# Edits to a minibinder against a bacterial heme NO-binding domain

The target was a bacterial heme NO-binding domain-containing protein.

Target sequence: MKGIVFTEFMELVEGRMGLEMLDRIITEAKLPNDGAYTSVGTYDHAELVRLVQALSDASGVSMPQLIHMFGEHLFQRFSVSYQPLFADSHSAFDFLSHIDDVIHVEVRKLYPDAELPSLPCERPSPDRLLMHYSSPRGLGDLAEGLIAGCIKHFGENIAVTRTDLPKEGALHRARFELVRRSA

Starting binder sequence: MSELERLLERLRELVRELEEQGIDVSGVVVKVSEDGSFLDIDLPLDPEDYKNPIVKEIERIEEELMRFYPMSTALLNMMEMWGLGDDYRRRNQ

In silico complex, binder last:
Amino acid sequence: MKGIVFTEFMELVEGRMGLEMLDRIITEAKLPNDGAYTSVGTYDHAELVRLVQALSDASGVSMPQLIHMFGEHLFQRFSVSYQPLFADSHSAFDFLSHIDDVIHVEVRKLYPDAELPSLPCERPSPDRLLMHYSSPRGLGDLAEGLIAGCIKHFGENIAVTRTDLPKEGALHRARFELVRRSA
Amino acid sequence: MSELERLLERLRELVRELEEQGIDVSGVVVKVSEDGSFLDIDLPLDPEDYKNPIVKEIERIEEELMRFYPMSTALLNMMEMWGLGDDYRRRNQ
Repeated sequence: MKGIVFTEFMELVEGRMGLEMLDRIITEAKLPNDGAYTSVGTYDHAELVRLVQALSDASGVSMPQLIHMFGEHLFQRFSVSYQPLFADSHSAFDFLSHIDDVIHVEVRKLYPDAELPSLPCERPSPDRLLMHYSSPRGLGDLAEGLIAGCIKHFGENIAVTRTDLPKEGALHRARFELVRRSA
Repeated sequence: MSELERLLERLRELVRELEEQGIDVSGVVVKVSEDGSFLDIDLPLDPEDYKNPIVKEIERIEEELMRFYPMSTALLNMMEMWGLGDDYRRRNQ
């Protein structure tokens, strides 16, 4: 997991809950680097889970809620920092339904034989999008937060329903149903 | 030599300097697609080695490279954010 994920999380905690809370969770997470992350570094995603667990323990807010809030924040940050990614998208459904194809086309230029992440989407109707999430990491709350952030970015009235599915081996699975609501 | 080529050459030089200092750089990726359109930079070091001043210079160079590869950084970071695995970087044997 890239260091920018960790620095963004720590900046969010400091901004929302103060420096003392940030210092506490870094100490309680017992990180190998004492919370010293660089944007170019690569770290075990379990270190993020430990930071979030420490925050949950200290704040009383559930892990799912904290991870969701973080996903929402990350999307907002990406919409500002990576504007070219959004240049050809005019709606949340347009953006979300094409992520998988864009990732596969571009990343395969470097890694032609890679097993790339898959976010298959279906459009049962113009007002509905189904997203199929499958991951060994079980970060469905982060994915849900990213979806919520995307909806907010495009200013749309879309309801999200998550259905957790039985694991397939080590793969955590979920289905997200997005329904555009009448104004 | 183009500005882009100078930045990539400097980045690879900085990675070699880390190696010359005895730092394990075996997992480092500085990879450009054959058509030159996509870039991946990955710097998996031992935790204590991120304190090296060269890492900060690598970070600065990567920020400049984003001007040439904004989509690469965005897509790779987005894959990380969806909580998906990082096995896609495995190399041919």

All structures and outcomes described here are model-based predictions, untested by experiment.

## Lys31Gln + Asp40Ser + Tyr50Glu

After Lys31Gln + Asp40Ser + Tyr50Glu, predicted affinity was lower than for the starting binder, which remained the current lead. Lys31 had packed against target Leu110 and Tyr111 and hydrogen-bonded to the Leu110 backbone; glutamine only grazed Leu110. Ser40 kept a hydrogen bond to target Tyr111. Glu50 bonded to target Tyr43 but lost the tyrosine's contacts with Gly41 and Thr42, so reduced packing at two sites probably contributed.

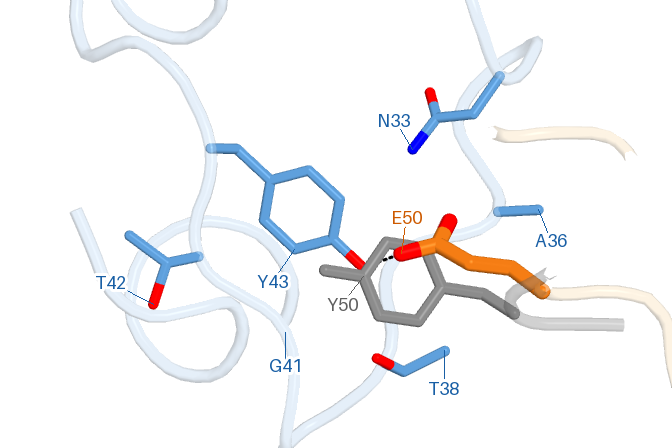
Binder Tyr50Glu (old side chain gray, new orange) is shown with target Gly41, Thr42 and Tyr43 (blue). Only one of the repeated predictions is pictured each time, with dashes for its possible hydrogen bonds; only those that persist from model to model count as bonds in the text.

## Phe38Leu + Leu76Met

With Phe38Leu + Leu76Met, the binder was expected to bind more tightly, and this mutant became the current lead. Loop residue Leu38 retained the phenylalanine's packing against target Glu106, Lys109 and Leu110. It gave up target Val107, which binder Leu75 picked up. Position 76, in helix 4, made only glancing contact before and after. A non-aromatic residue at 38 may have let neighboring side chains settle better, although neither edit was tried alone.

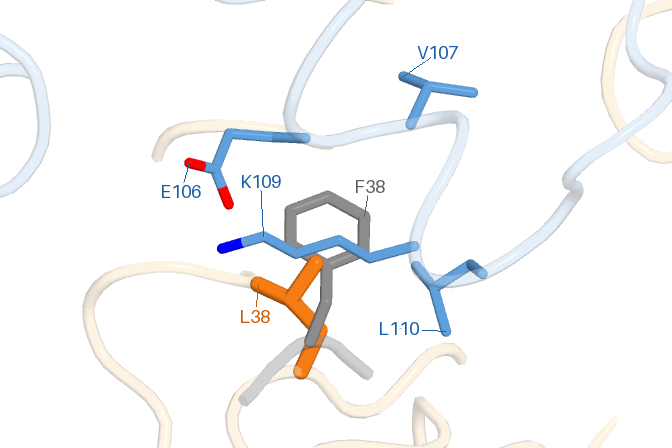
Binder Phe38Leu is shown with target Glu106, Val107, Lys109 and Leu110.

## Leu38Glu + Pro47Asp + Ala74Glu + Arg89Trp

Introducing Leu38Glu + Pro47Asp + Ala74Glu + Arg89Trp lowered predicted affinity. Asp47 packed against target Pro32, Glu74 exchanged target Leu85 for Phe78 and Tyr82, and Trp89 added target Val107 and Leu116. However, Glu38 placed a negative charge beside target Glu106, and repulsion may have outweighed the added packing.

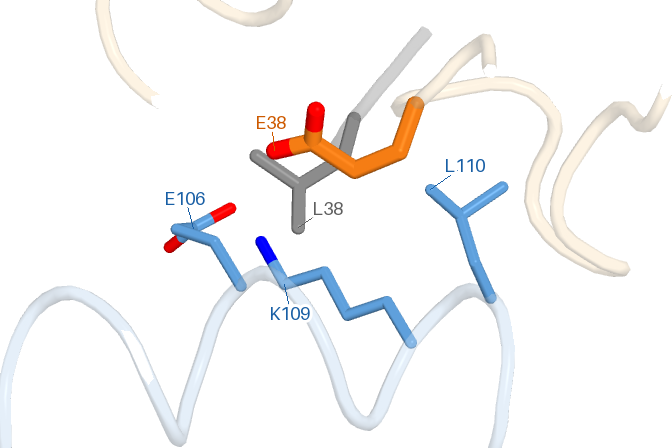
Binder Leu38Glu is shown with target Glu106, Lys109 and Leu110.

## Ser33His + Glu34Arg

Modelling Ser33His + Glu34Arg suggested poorer binding. In this loop, Ser33 had touched target Lys109 and Leu110, whereas histidine reached only Lys109, and Arg34 found no stable partner. Binder Asp35 also lost its salt bridge to that lysine, suggesting that added bulk or positive charge unsettled the loop.

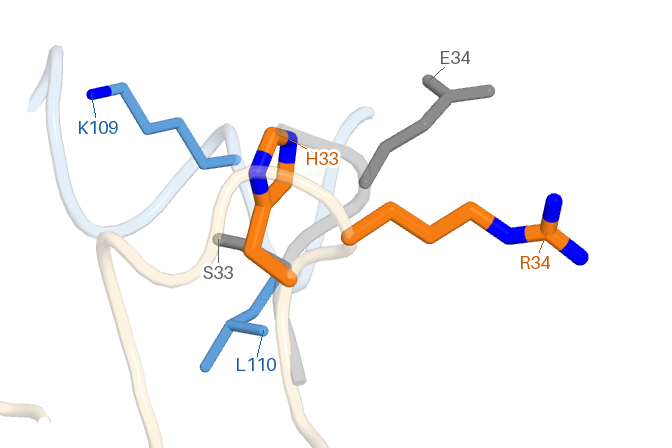
Binder Ser33His + Glu34Arg is shown with target Lys109 and Leu110.

## Asp40Asn + Asp86Gly + Arg89His

Asp40Asn + Asp86Gly + Arg89His was expected to weaken binding. Asn40, in strand 2, added a hydrogen bond to target Lys2, and His89 stayed against target Tyr111. Glycine removed the salt bridge from binder Asp86 to target Arg137 and probably loosened its loop, either of which could have been costly.

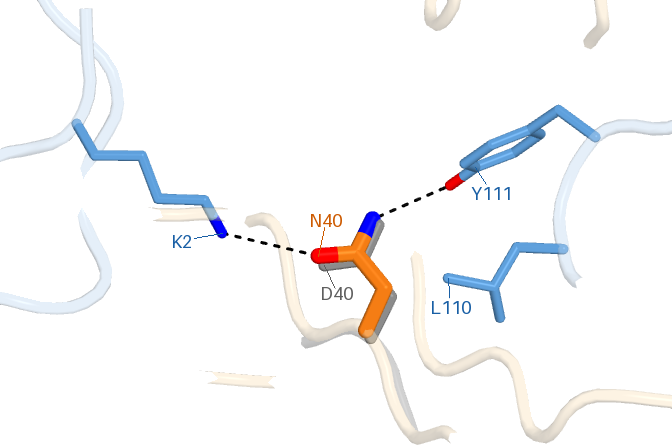
Binder Asp40Asn is shown with target Lys2, Leu110 and Tyr111.

## Asn77Gln + Arg89Glu

After Asn77Gln + Arg89Glu, computed affinity was lower. In helix 4, Asn77 had rested on target Phe78 and hydrogen-bonded to Ser81; the longer glutamine met target Ile4 instead. Glu89 lost the arginine's packing against target Tyr111. Both edits thus gave up an aromatic partner, a plausible source of the decline.

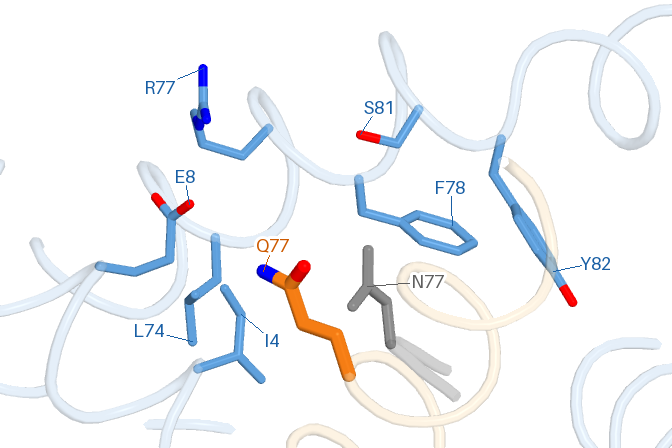
Binder Asn77Gln is shown with target Ile4, Phe78 and Ser81.

## Glu59Lys + Glu80Ile

With Glu59Lys + Glu80Ile, the binder was expected to bind less tightly. The charge reversal in helix 3 replaced hydrogen bonding to target Ser39 with bonding to Tyr43. Nonpolar Ile80 could not keep the glutamate's hydrogen bond to the target Lys2 backbone. The binder shifted, and its Asp42 and Leu43 lost their bonds to target Lys2, Thr42 and Val40, suggesting that one or both acids helped position it.

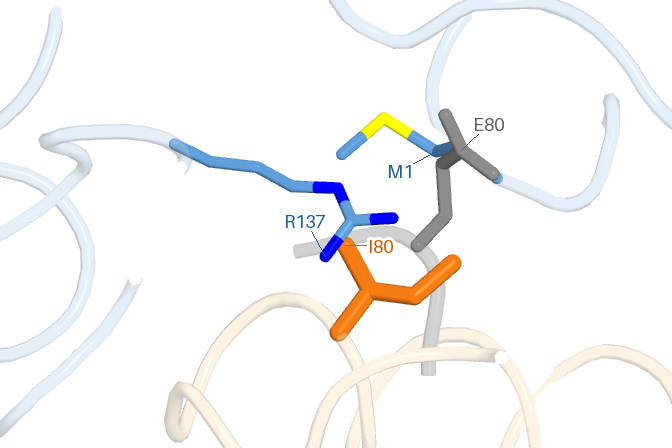
Binder Glu80Ile is shown with target Met1 and Arg137, with the old binder laid onto the new pose.

## Ser33Lys + Leu84Ile + Asp86Glu

Introducing Ser33Lys + Leu84Ile + Asp86Glu sharply lowered predicted affinity. Ile84 packed more closely against target Pro117, but Glu86 lost the salt bridge to target Arg137 despite retaining the charge. Lys33 lost target Leu110 and lay against target Lys109, whose salt bridge with binder Asp35 disappeared. Disturbed charge pairing in both loops was a possible cause.

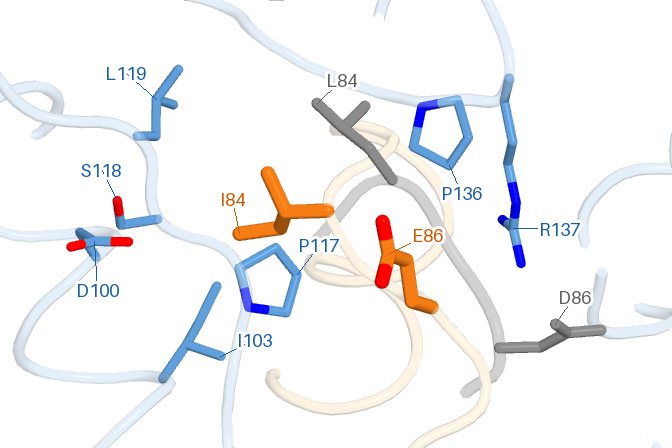
Binder Leu84Ile + Asp86Glu is shown with target Pro117 and Arg137.

## Lys31Ser + Ile41Lys + Tyr88Phe

Modelling Lys31Ser + Ile41Lys + Tyr88Phe suggested far poorer binding. The mutant could not be placed reliably, so its contacts were unknown. In the current lead, Lys31 engaged target Leu110 and Tyr111, and Tyr88 lay against target Val107 and Tyr111. Ile41 hardly reached the target, so a charge there may instead have disturbed the binder's fold around strand 2.

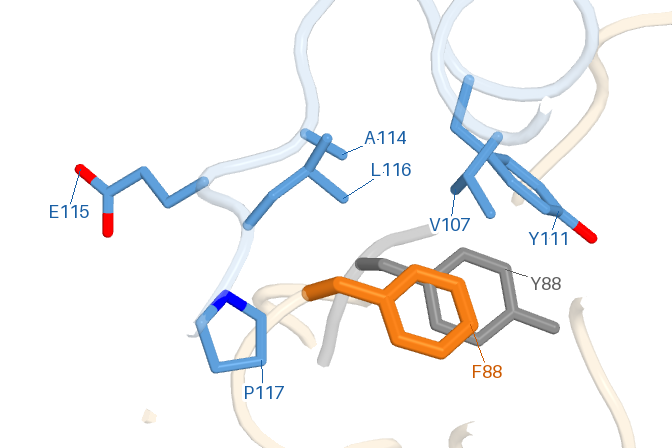
Binder Tyr88Phe is shown with target Val107, Tyr111 and Leu116.

## Ser33Asp + Leu75Phe

Ser33Asp + Leu75Phe was expected to weaken binding greatly. Phe75, in helix 4, kept target Glu106 and Val107 and added Ile103. Asp33, like histidine and lysine before it, lost target Leu110, and binder Asp35 again lost its salt bridge. This pattern suggested a preference for serine at 33, although the contacts did not explain the size of the drop.

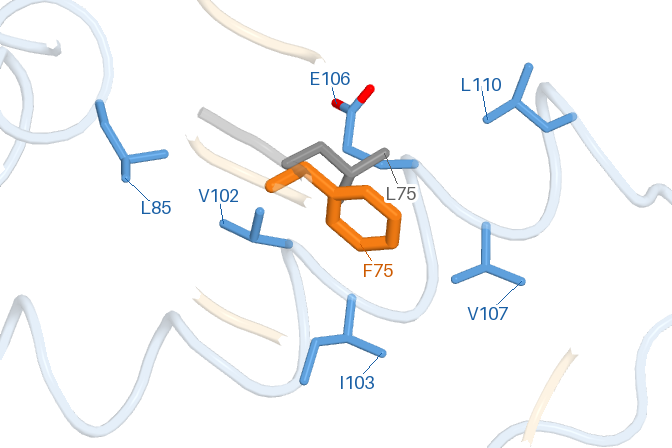
Binder Leu75Phe is shown with target Ile103, Glu106 and Val107.

## Leu84Ala + Arg90Gln

After Leu84Ala + Arg90Gln, predicted affinity was about the same, and the current lead was retained. Leu84 had only brushed target Pro117; alanine packed against it and made a backbone hydrogen bond to target Arg137. Gln90 grazed target Asp113, where arginine had lacked a partner. Neither original loop side chain appeared essential.

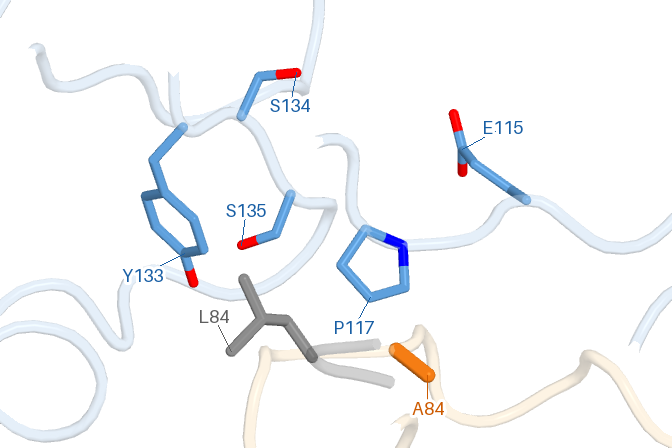
Binder Leu84Ala is shown with target Pro117, Tyr133 and Ser135.

## Leu38Met + Pro44Ala + Glu80Asp + Trp82Phe

With Leu38Met + Pro44Ala + Glu80Asp + Trp82Phe, the binder was expected to bind more tightly, and this mutant became the current lead. Met38 kept the leucine's partners, and position 44 remained peripheral. In helix 4, the shorter Asp80 retained the bond to the target Lys2 backbone and gained a salt bridge and backbone hydrogen bond with target Arg137.

Binder Trp82 had sat among target Leu96, Ile99, Leu119, Leu146 and Ile147. Phenylalanine packed against Leu119, Ala143 and Leu146 in the same hydrophobic pocket, and its backbone bonded to target Tyr133. Smaller side chains may have seated the helix end better, but no single edit could be credited.

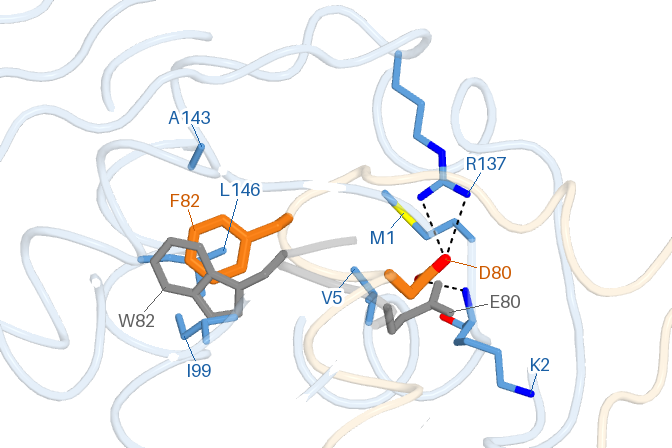
Binder Trp82Phe + Glu80Asp is shown with target Lys2, Arg137, Ala143 and Leu146.

## Leu39Asn + Ile58Ser + Phe82Met

Introducing Leu39Asn + Ile58Ser + Phe82Met greatly lowered predicted affinity, and no dependable bound arrangement emerged. Methionine removed the aromatic ring that had occupied the target pocket. Binder Leu39 in strand 2 and Ile58 in helix 3 had scarcely met the target, so their polar replacements may have weakened the binder's own core.

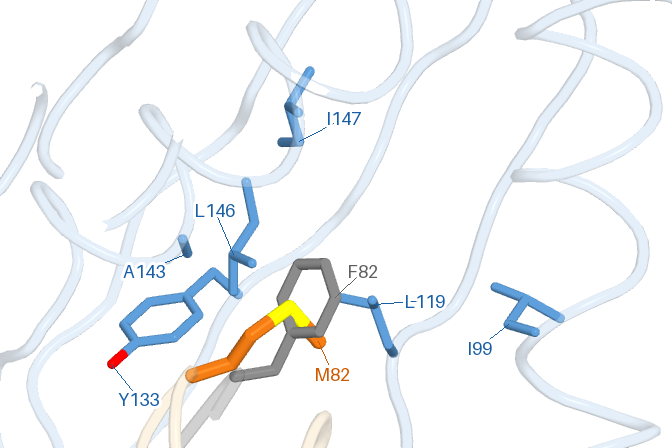
Binder Phe82Met is shown with target Leu119, Tyr133, Ala143 and Leu146.

## Leu39Val + Tyr50Leu + Asp86Met

Modelling Leu39Val + Tyr50Leu + Asp86Met suggested poorer binding. Binder positions 39 and 86 made only marginal contacts before and after, as Asp86 no longer paired with target Arg137 in the current lead. In helix 2, Leu50 kept target Tyr43 but lost Gly41 packing and the hydrogen bond to the Thr42 backbone. Glutamate had lost the same contacts, suggesting that this site suited tyrosine's ring and hydroxyl.

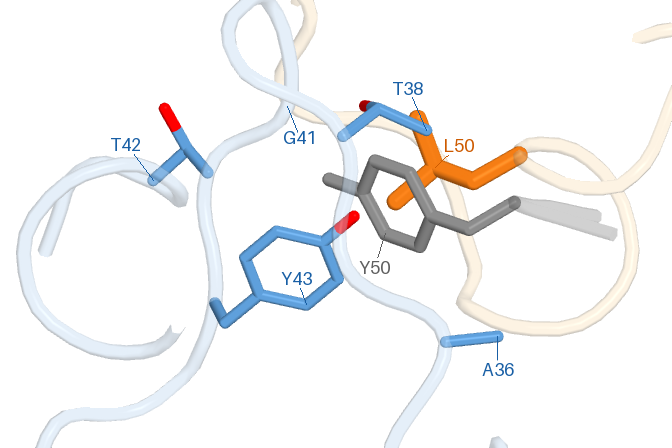
Binder Tyr50Leu is shown with target Gly41, Thr42 and Tyr43.

## Asp35Trp + Leu39Ala + Val55Leu

Asp35Trp + Leu39Ala + Val55Leu was expected to weaken binding severely. Trp35 lost a faint contact with target Lys109, Ala39 still skimmed target Leu110, and Leu55 still packed against target Thr38. These small changes did not explain the outcome. Binder Ser33, Asp40 and Tyr50 also lost packing, hinting at a wider distortion.

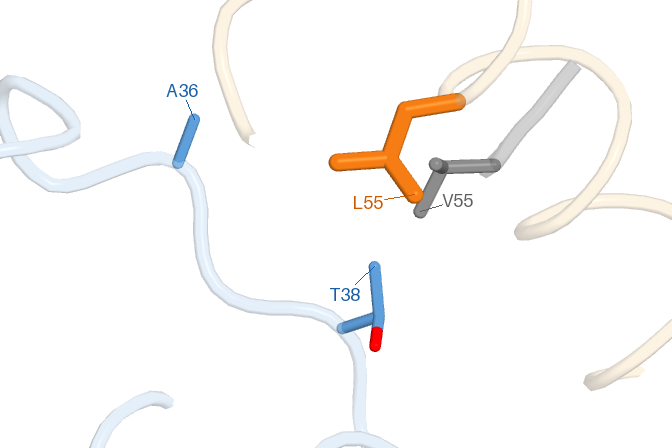
Binder Val55Leu is shown with target Ala36 and Thr38.

## Ile61Val + Leu75Ile + Met78Leu

After Ile61Val + Leu75Ile + Met78Leu, predicted affinity was higher, and this mutant became the current lead. Position 61 had no lasting target contact in either form. In helix 4, Ile75 kept target Val102 and Glu106, and Leu78 kept target Phe78, Phe95 and Ile99; both released target Leu85. No new contact explained the gain, although less flexible side chains may have fitted this largely hydrophobic surface at lower cost.

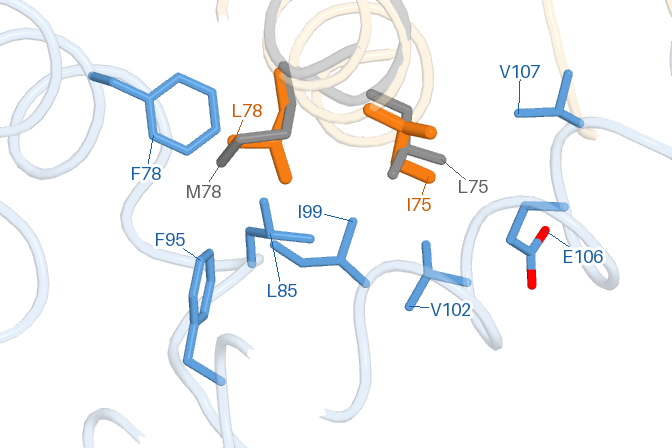
Binder Met78Leu + Leu75Ile is shown with target Phe78, Phe95, Ile99, Val102 and Glu106.

## Final design and target preferences

The best design carried Phe38Met + Pro44Ala + Ile61Val + Leu75Ile + Leu76Met + Met78Leu + Glu80Asp + Trp82Phe. It was predicted to bind far better than the starting binder, with a confidently modelled interface.

Final binder sequence: MSELERLLERLRELVRELEEQGIDVSGVVVKVSEDGSMLDIDLALDPEDYKNPIVKEIERVEEELMRFYPMSTAIMNLMDMFGLGDDYRRRNQ

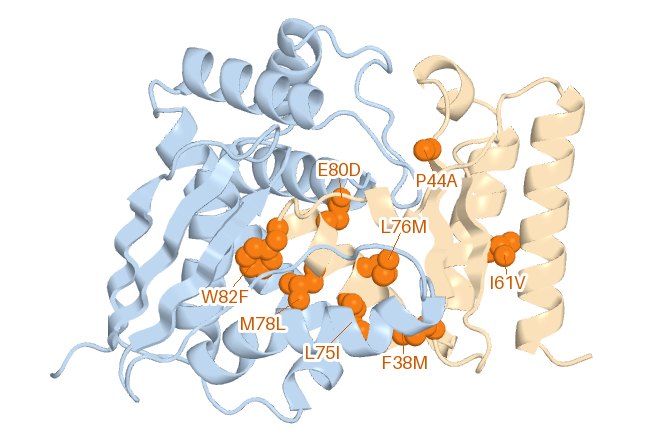
The final complex is shown with the target pale blue, the binder pale orange and side chains differing from the start as orange spheres.

The predictions favored a hydrophobic face on binder helix 4, with aliphatic residues at 75 and 78, methionines at 76, 79 and 81, and phenylalanine at 82. Alongside these, a short acid at 80 engaged target Lys2 and Arg137. Around target residues 106–111, they favored binder Lys31, a small serine at 33, a flexible hydrophobic residue at 38, and Tyr88 and Arg89. Target loop 39–43 was held by the backbone of binder Leu43 and the hydrogen-bonding side chains of Asp42, Tyr50 and Glu59.

The predictions disfavored mutants with an acid at binder position 38, larger or charged residues at 33, replacements of Lys31 or Tyr50, loss of the acids at 59 and 80, or polar residues at 39, 41 and 58. Because every mutant combined several edits, these preferences for individual positions remained inferences.